Design review of a minibinder against a putative pre-16S rRNA nuclease

The target, from an Anaerolineae bacterium: MQNQFPVEGRLMALDVGDRRVGVAVCDDMQLLATPVTVLTRRSRSEDAGRLGNIARERSVVGLVVGLPLHADGSESTQARLAARYGHRIGNDLDLPVVLWNEHGSTQEAAARLEQAGRRGTSPGLDAEAAAVILQDYLDAQRAEAVRV

The starting binder, 66 residues long: SLIDQLQGQVDHYRQIAANPEEYPPDDPGVVRIKDMLFRKVARLREKYAGQPEALRKLDAMEAALN

Backbone model:
Amino acid sequence: MQNQFPVEGRLMALDVGDRRVGVAVCDDMQLLATPVTVLTRRSRSEDAGRLGNIARERSVVGLVVGLPLHADGSESTQARLAARYGHRIGNDLDLPVVLWNEHGSTQEAAARLEQAGRRGTSPGLDAEAAAVILQDYLDAQRAEAVRV
Amino acid sequence: SLIDQLQGQVDHYRQIAANPEEYPPDDPGVVRIKDMLFRKVARLREKYAGQPEALRKLDAMEAALN
């Protein structure tokens, strides 16, 4: 159990791309992720300002940052950049951060994406992609809680 | 309400699915969204167990995702 990261209250997820950040937020019971918006990246300060407004408006208590790992689970350059961006935003907003493997850290999910042979999503679905990241995180935490 | 939030997301997915030229149904992003919505329906069925109106709405949402 990670006592440091909030297990209740609204979380905000970031799908960090080269030019855009997809944003999703969940309810305070951490049951349902909802897509919120897509931000075109600008300076770190401007991004933190806009993300901070969303976080304050929705009383966000933690950040979930998606890591676009390679299908074999190895760290990509994009994953390192996403982690750095997410941690910097977390510092600017004074919010705890968890990094989340977009494949859900299971061999089955990674194999499914590799067999599909596709990369990325349609650009118009960035907020939904952030919601997928957040929902996968929430579902994984619930599965672990039921196990214990 | 969580039911209303999920209904809005299902309605949006139906708009995506209605435009297969822009959003091919085998696009990995579209597939992941559909799978996520099925999981959300399942999650809310657990939360709203014993509440017939909520469950009827969830049934309709599940049918709309197919």

The site ran from a hydrophobic target loop (M29, L31, L32) and its adjoining strand (A33 to P35), across a helix (E128 to R142), to a loop carrying S122 and L125. The binder's first helix met the strand, its second lay against the target helix, and both reached the hydrophobic loop. All structures and binding outcomes here were computed predictions, not measurements. Each design was built from the best so far, called the working design, and compared with it.

The first design carried D27→E/K40→R. Binder D27 had grazed target T121 and S122, while K40 lay against target L32 and Q135 and hydrogen-bonded to the A33 backbone. Predicted recognition of the target was far poorer. No reliable pose emerged. The larger arginine may have fitted badly beside the strand, but its effect was not isolated.

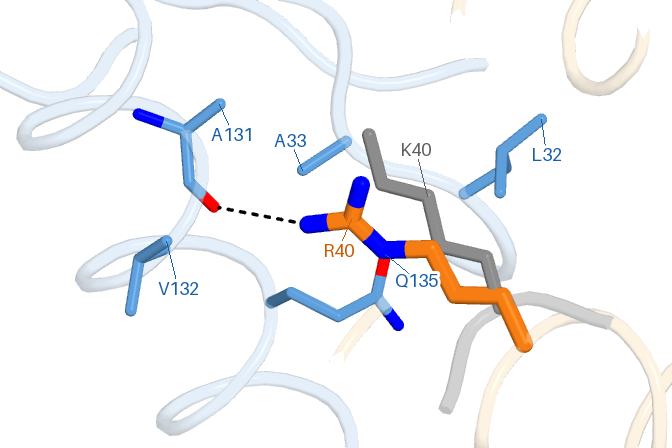
K40→R near target L32, A33 and Q135, with the old side chain gray, the new one orange and target residues blue. Only one of the repeated predictions is pictured each time, with dashes for its possible hydrogen bonds; the description keeps to bonds found in a majority of the models.

In Q5→N/M36→L, the old glutamine had hydrogen-bonded to target T34, and the methionine had rested on target A131, V132 and Q135. Predicted affinity was compromised, and the binder's placement became uncertain. Branched leucine may have followed the helix surface less well than flexible methionine, or asparagine may have fallen short of the strand.

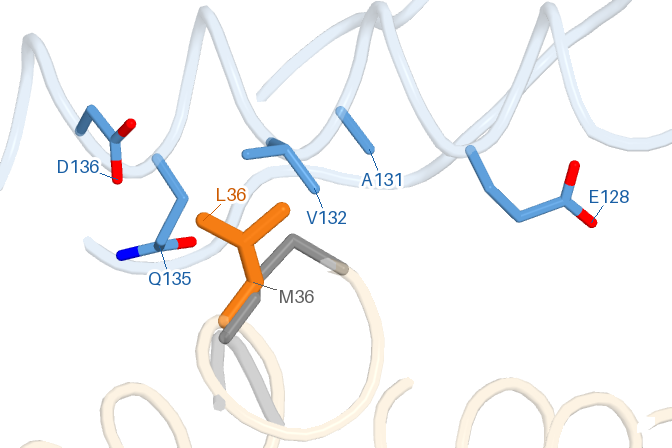
M36→L, overlaid on the earlier pose, near target A131, V132 and Q135.

Q9→K replaced a first-helix glutamine that hydrogen-bonded to target T34 and the A33 backbone and touched P35. Modelled binding deteriorated sharply, leaving no dependable pose. A plausible cause was the cost of burying a charge against the strand.

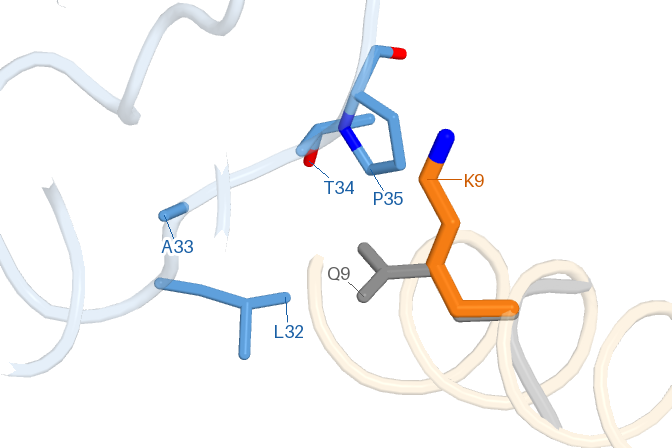
Q9→K, overlaid on the earlier pose, near target A33, T34 and P35.

Y23→N/M36→K changed a loop tyrosine lying on target S122 and L125, along with the methionine on the target helix. The expected effect on affinity was strongly detrimental. The complex could not be modelled with confidence; lost aromatic packing and a charge facing target A131 and V132 were both possible causes.

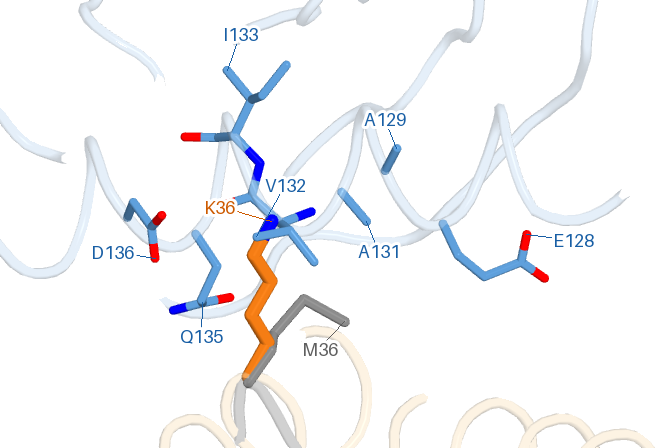
M36→K, overlaid on the earlier pose, near target A131, V132 and Q135.

K47→Y replaced a second-helix lysine resting on target M29 and L31. The variant was predicted to bind tighter and became the working design. Tyrosine touched the same residues, and its uncharged ring probably suited their hydrophobic side chains better.

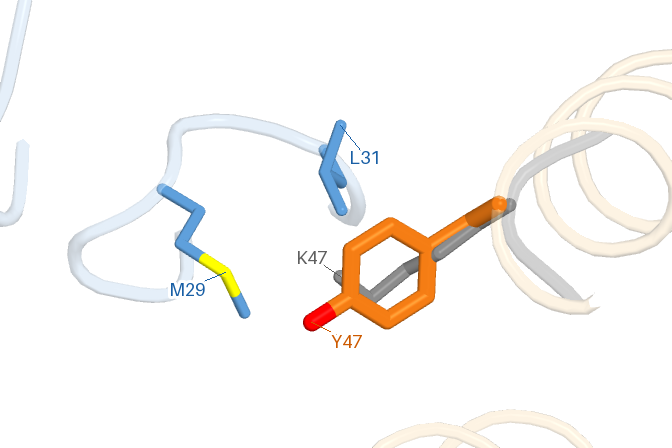
K47→Y beside target M29 and L31.

E21→M/E22→D altered the binder's loop, where E21 had no steady contact and E22 only brushed target R119. The pair was binding-neutral in the prediction and was not kept. M21 found no lasting partner and D22 merely skimmed target S122, consistent with both being peripheral.

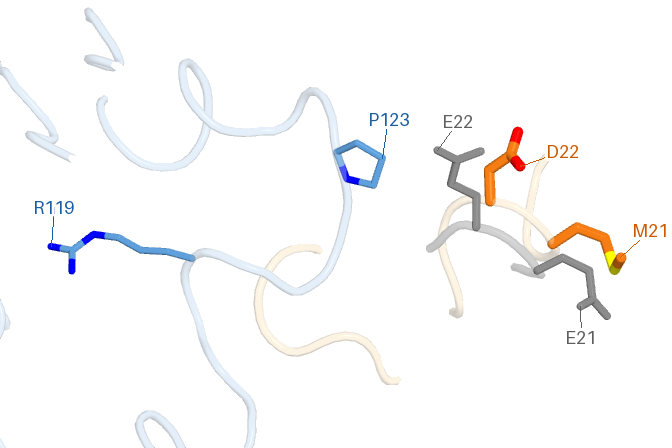
E21→M/E22→D with target R119 and P123.

P28→Y/R43→I changed the second helix, where P28 had grazed target Q115 and A116, and R43 had lain against target L31 and R142. Predicted recognition was better, and both substitutions were carried forward. Y28 lightly touched target L113 and G120, while I43 retained the contact with target L31. Relief of repulsion between the two arginines was a likely contributor, though neither substitution was tried alone.

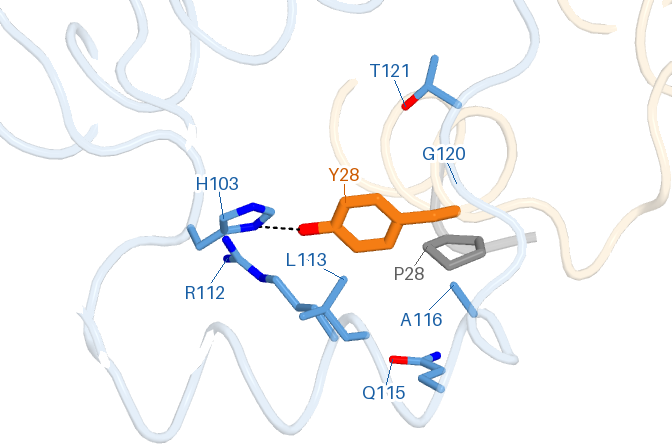
P28→Y among target L113, Q115, A116 and G120.

Q9→K was then tried in this new background, again replacing the amide bonded to the target strand. Predicted affinity was severely compromised, with no trustworthy pose. The repeat suggested a local mismatch between lysine and the strand.

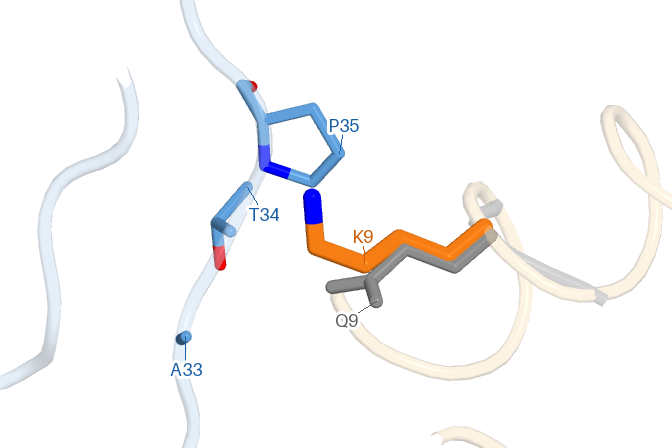
Q9→K, overlaid on the earlier pose, beside target A33, T34 and P35.

L2→A shortened a first-helix leucine that sat against target D27 and L32. Computed binding deteriorated greatly. Alanine scarcely reached target L32, and a new salt bridge from binder D26 to target R118 did not compensate. The position appeared to need hydrophobic bulk.

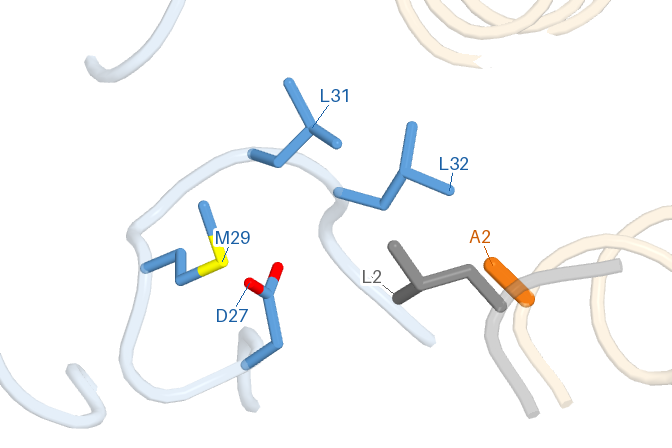
L2→A with target D27, M29, L31 and L32.

Y23→L/M36→W replaced the binder's ring on target S122 and L125 and its methionine on target A131, V132 and Q135. The predicted effect was highly detrimental, and no pose was convincing. Tryptophan may have been too bulky, although every replacement of M36 came with a second substitution that could share the blame.

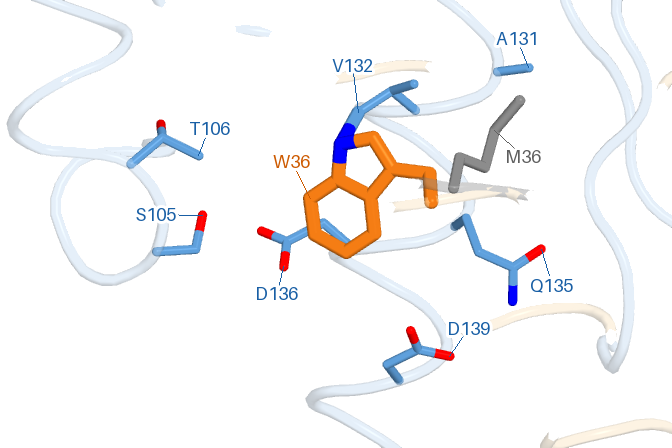
M36→W near target A131, V132, Q135 and D136.

In D27→V/R32→G, the binder's loop aspartate had by now formed a hydrogen bond to target S122, and its arginine lay on target V132. The variant was expected to bind far more weakly than the working design. Its placement was unresolved. Valine's side chain cannot hydrogen-bond, and glycine removes packing and can loosen a helix, so either could have mattered.

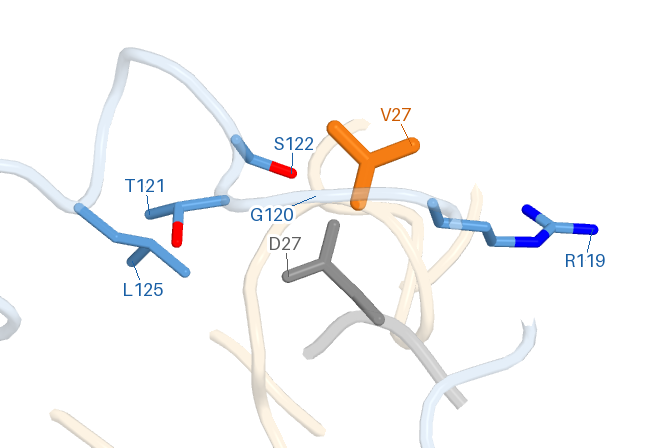
D27→V, overlaid on the earlier pose, near target T121, S122 and L125.

L2→K/E22→D changed the leucine on target D27 and L32 and a glutamate just reaching target S122. It was a large loss for predicted binding, without a reliable pose. Since E22→D had been tolerated in an earlier pair, lysine beside the hydrophobic loop was the likelier cause.

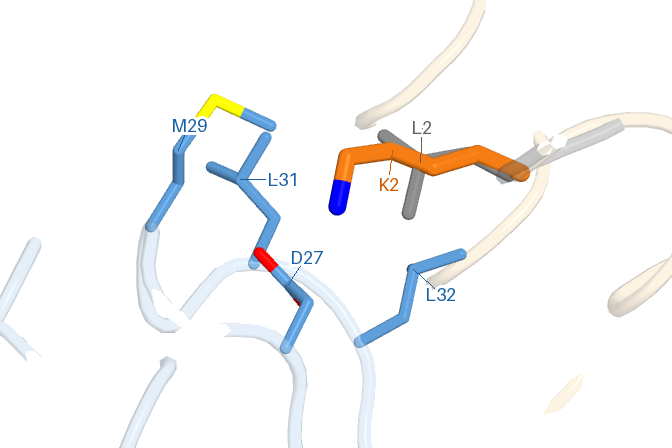
L2→K, overlaid on the earlier pose, near target D27, M29 and L32.

I33→V trimmed a second-helix residue touching target L125 and E128. Predicted recognition was intact, and the working design stayed as it was. Valine retained only the contact with target E128, against which binder H12 no longer packed. The interface apparently tolerated these small losses.

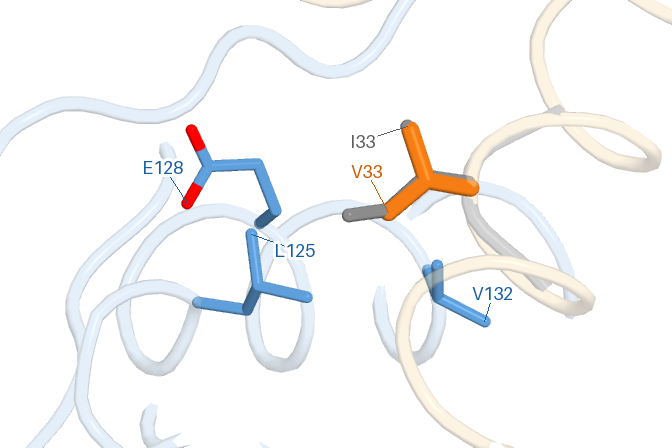
I33→V with target L125, E128 and V132.

R32→E/I43→S replaced side chains resting on target V132 and L31, respectively. Computed affinity was badly compromised. The pose shifted, putting E32 on target A109 and leaving S43 in faint contact with target R142. Binder M36 lost target A131 and binder L44 lost target L32, although binder L6 gained that leucine and binder E46 formed a salt bridge with target R142. An acid near the acidic target helix, or lost hydrophobic packing, may have caused the shift.

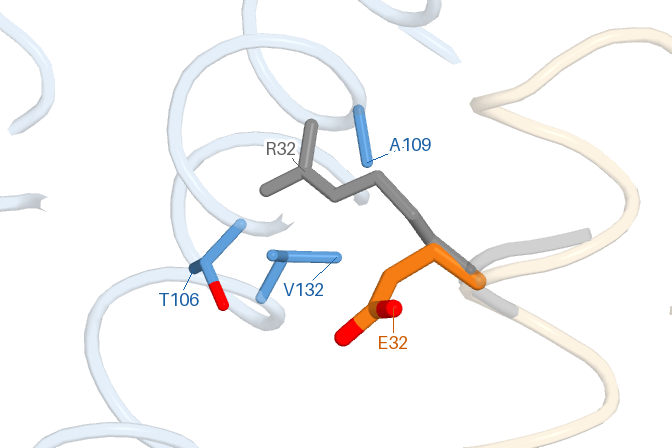
R32→E near target T106, A109 and V132, with the old binder overlaid on the new pose.

G29→P changed a glycine early in the second helix that skimmed target G120, T121 and L125. Predicted binding deteriorated steeply, and the binder could not be placed reliably. Proline may have crowded the target loop or distorted the binder's backbone.

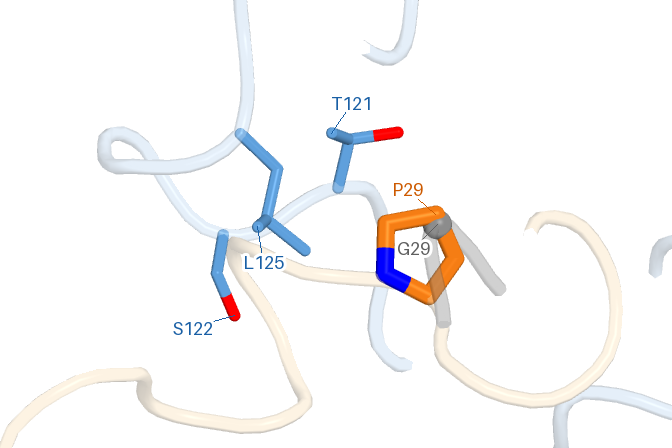
G29→P, overlaid on the earlier pose, near target T121, S122 and L125.

Q5→E/K40→Q replaced the glutamine bonded to target T34 and the lysine contacting target L32, A33 and Q135. The expected effect on affinity was beneficial, and both entered the working design. E5 only brushed target T34. Q40 preserved the lysine's packing and backbone hydrogen bond and added a hydrogen bond to target Q135, while binder V31 gained contact with target R112. A neutral amide that both donates and accepts hydrogen bonds may have suited position 40, but the gain belonged to the pair.

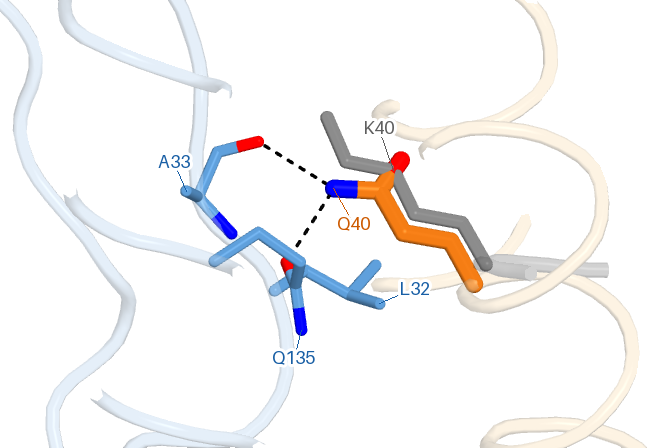
K40→Q with target L32, A33 and Q135.

L2→M replaced the leucine now touching target D27, M29 and L32. The variant and the working design were predicted to bind about equally, so leucine stayed. Methionine lay on target M29 and L31, binder I43 gained target L32, and binder V31 lost target R112. Another sizeable hydrophobic side chain seemed sufficient.

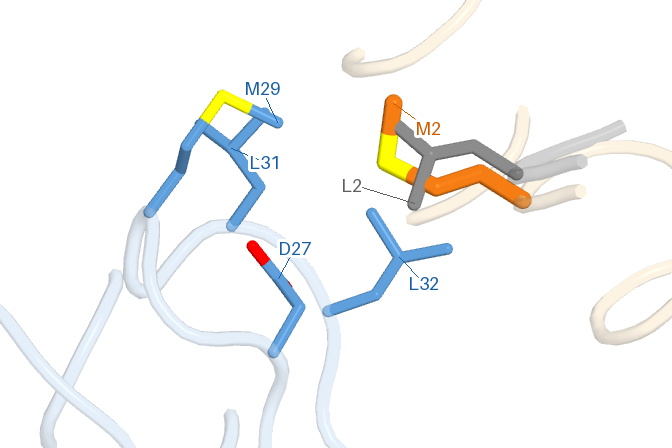
L2→M beside target D27, M29, L31 and L32.

Y23→H exchanged the loop ring lying on target S122 and L125. It was computed to be binding-neutral and was not adopted. Histidine hydrogen-bonded to target S122 and still covered L125, while binder V31 lost target R112. The smaller ring probably did much the same job.

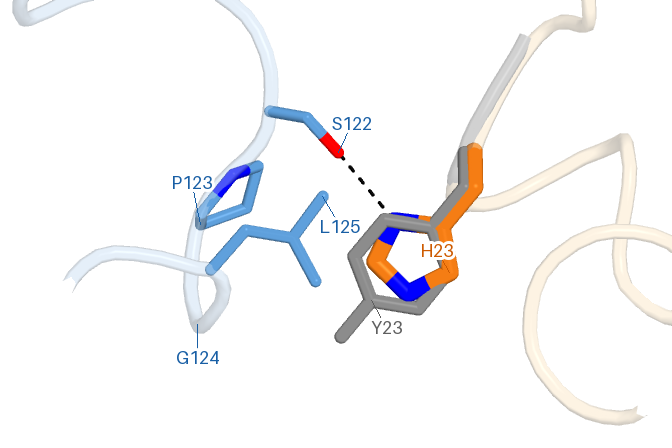
Y23→H beside target S122 and L125.

Q9→L/Y47→L replaced the glutamine bonded to target A33 and T34 and the tyrosine on target M29 and L31. Predicted recognition was intact, and the working design was retained. L9 lay against target T34 and P35 without hydrogen bonds, and L47 hardly reached target L31. Binder Y28 and V31 also lost target A109 and R112, respectively. The contacts did not explain why these losses cost so little.

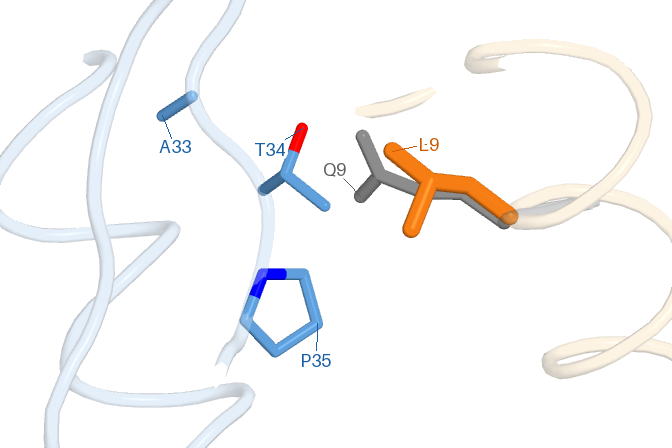
Q9→L with target A33, T34 and P35.

The best design overall carried Q5→E/P28→Y/K40→Q/R43→I/K47→Y. It had a confidently modelled interface and was predicted to bind far better than the start.

Its sequence: SLIDELQGQVDHYRQIAANPEEYPPDDYGVVRIKDMLFRQVAILREYYAGQPEALRKLDAMEAALN

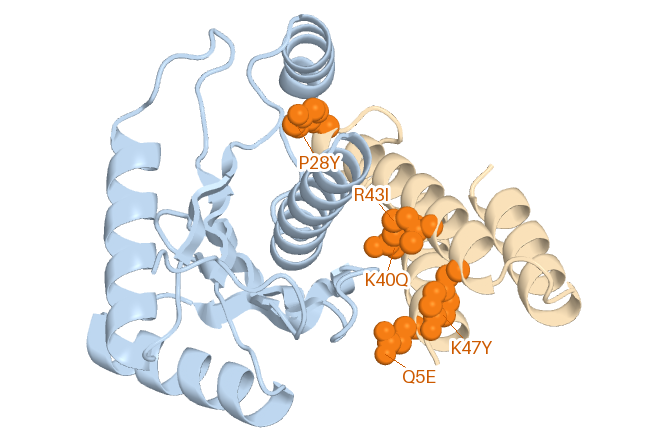
The whole final complex, with the target pale blue, the binder pale orange and side chains that differ from the start as orange spheres.

The predictions favored uncharged, largely hydrophobic cover for target M29, L31 and L32, supplied by binder leucine or methionine at position 2, I43, L44 and Y47. Of the adopted substitutions, only that tyrosine was shown to help alone. Along the target strand they favored glutamines at binder positions 9 and 40, although leucine at 9 was tolerated in a pair.

Against the target helix, the best design kept binder R32 and M36 for packing, with isoleucine or valine acceptable at 33. Binder H12 bonded to target E128, and binder R39 formed salt bridges with target D136 and D139, though neither was varied. At the target's S122 loop, the predictions favored tyrosine or histidine at binder position 23, with D27 and G29 retained. They disfavored alanine at binder position 2, lysine at 9 and proline at 29. On the weaker evidence of paired substitutions, they also argued against lysine at 2, arginine at 40 or 43, serine at 43, and the tested replacements of binder D27, R32 and M36.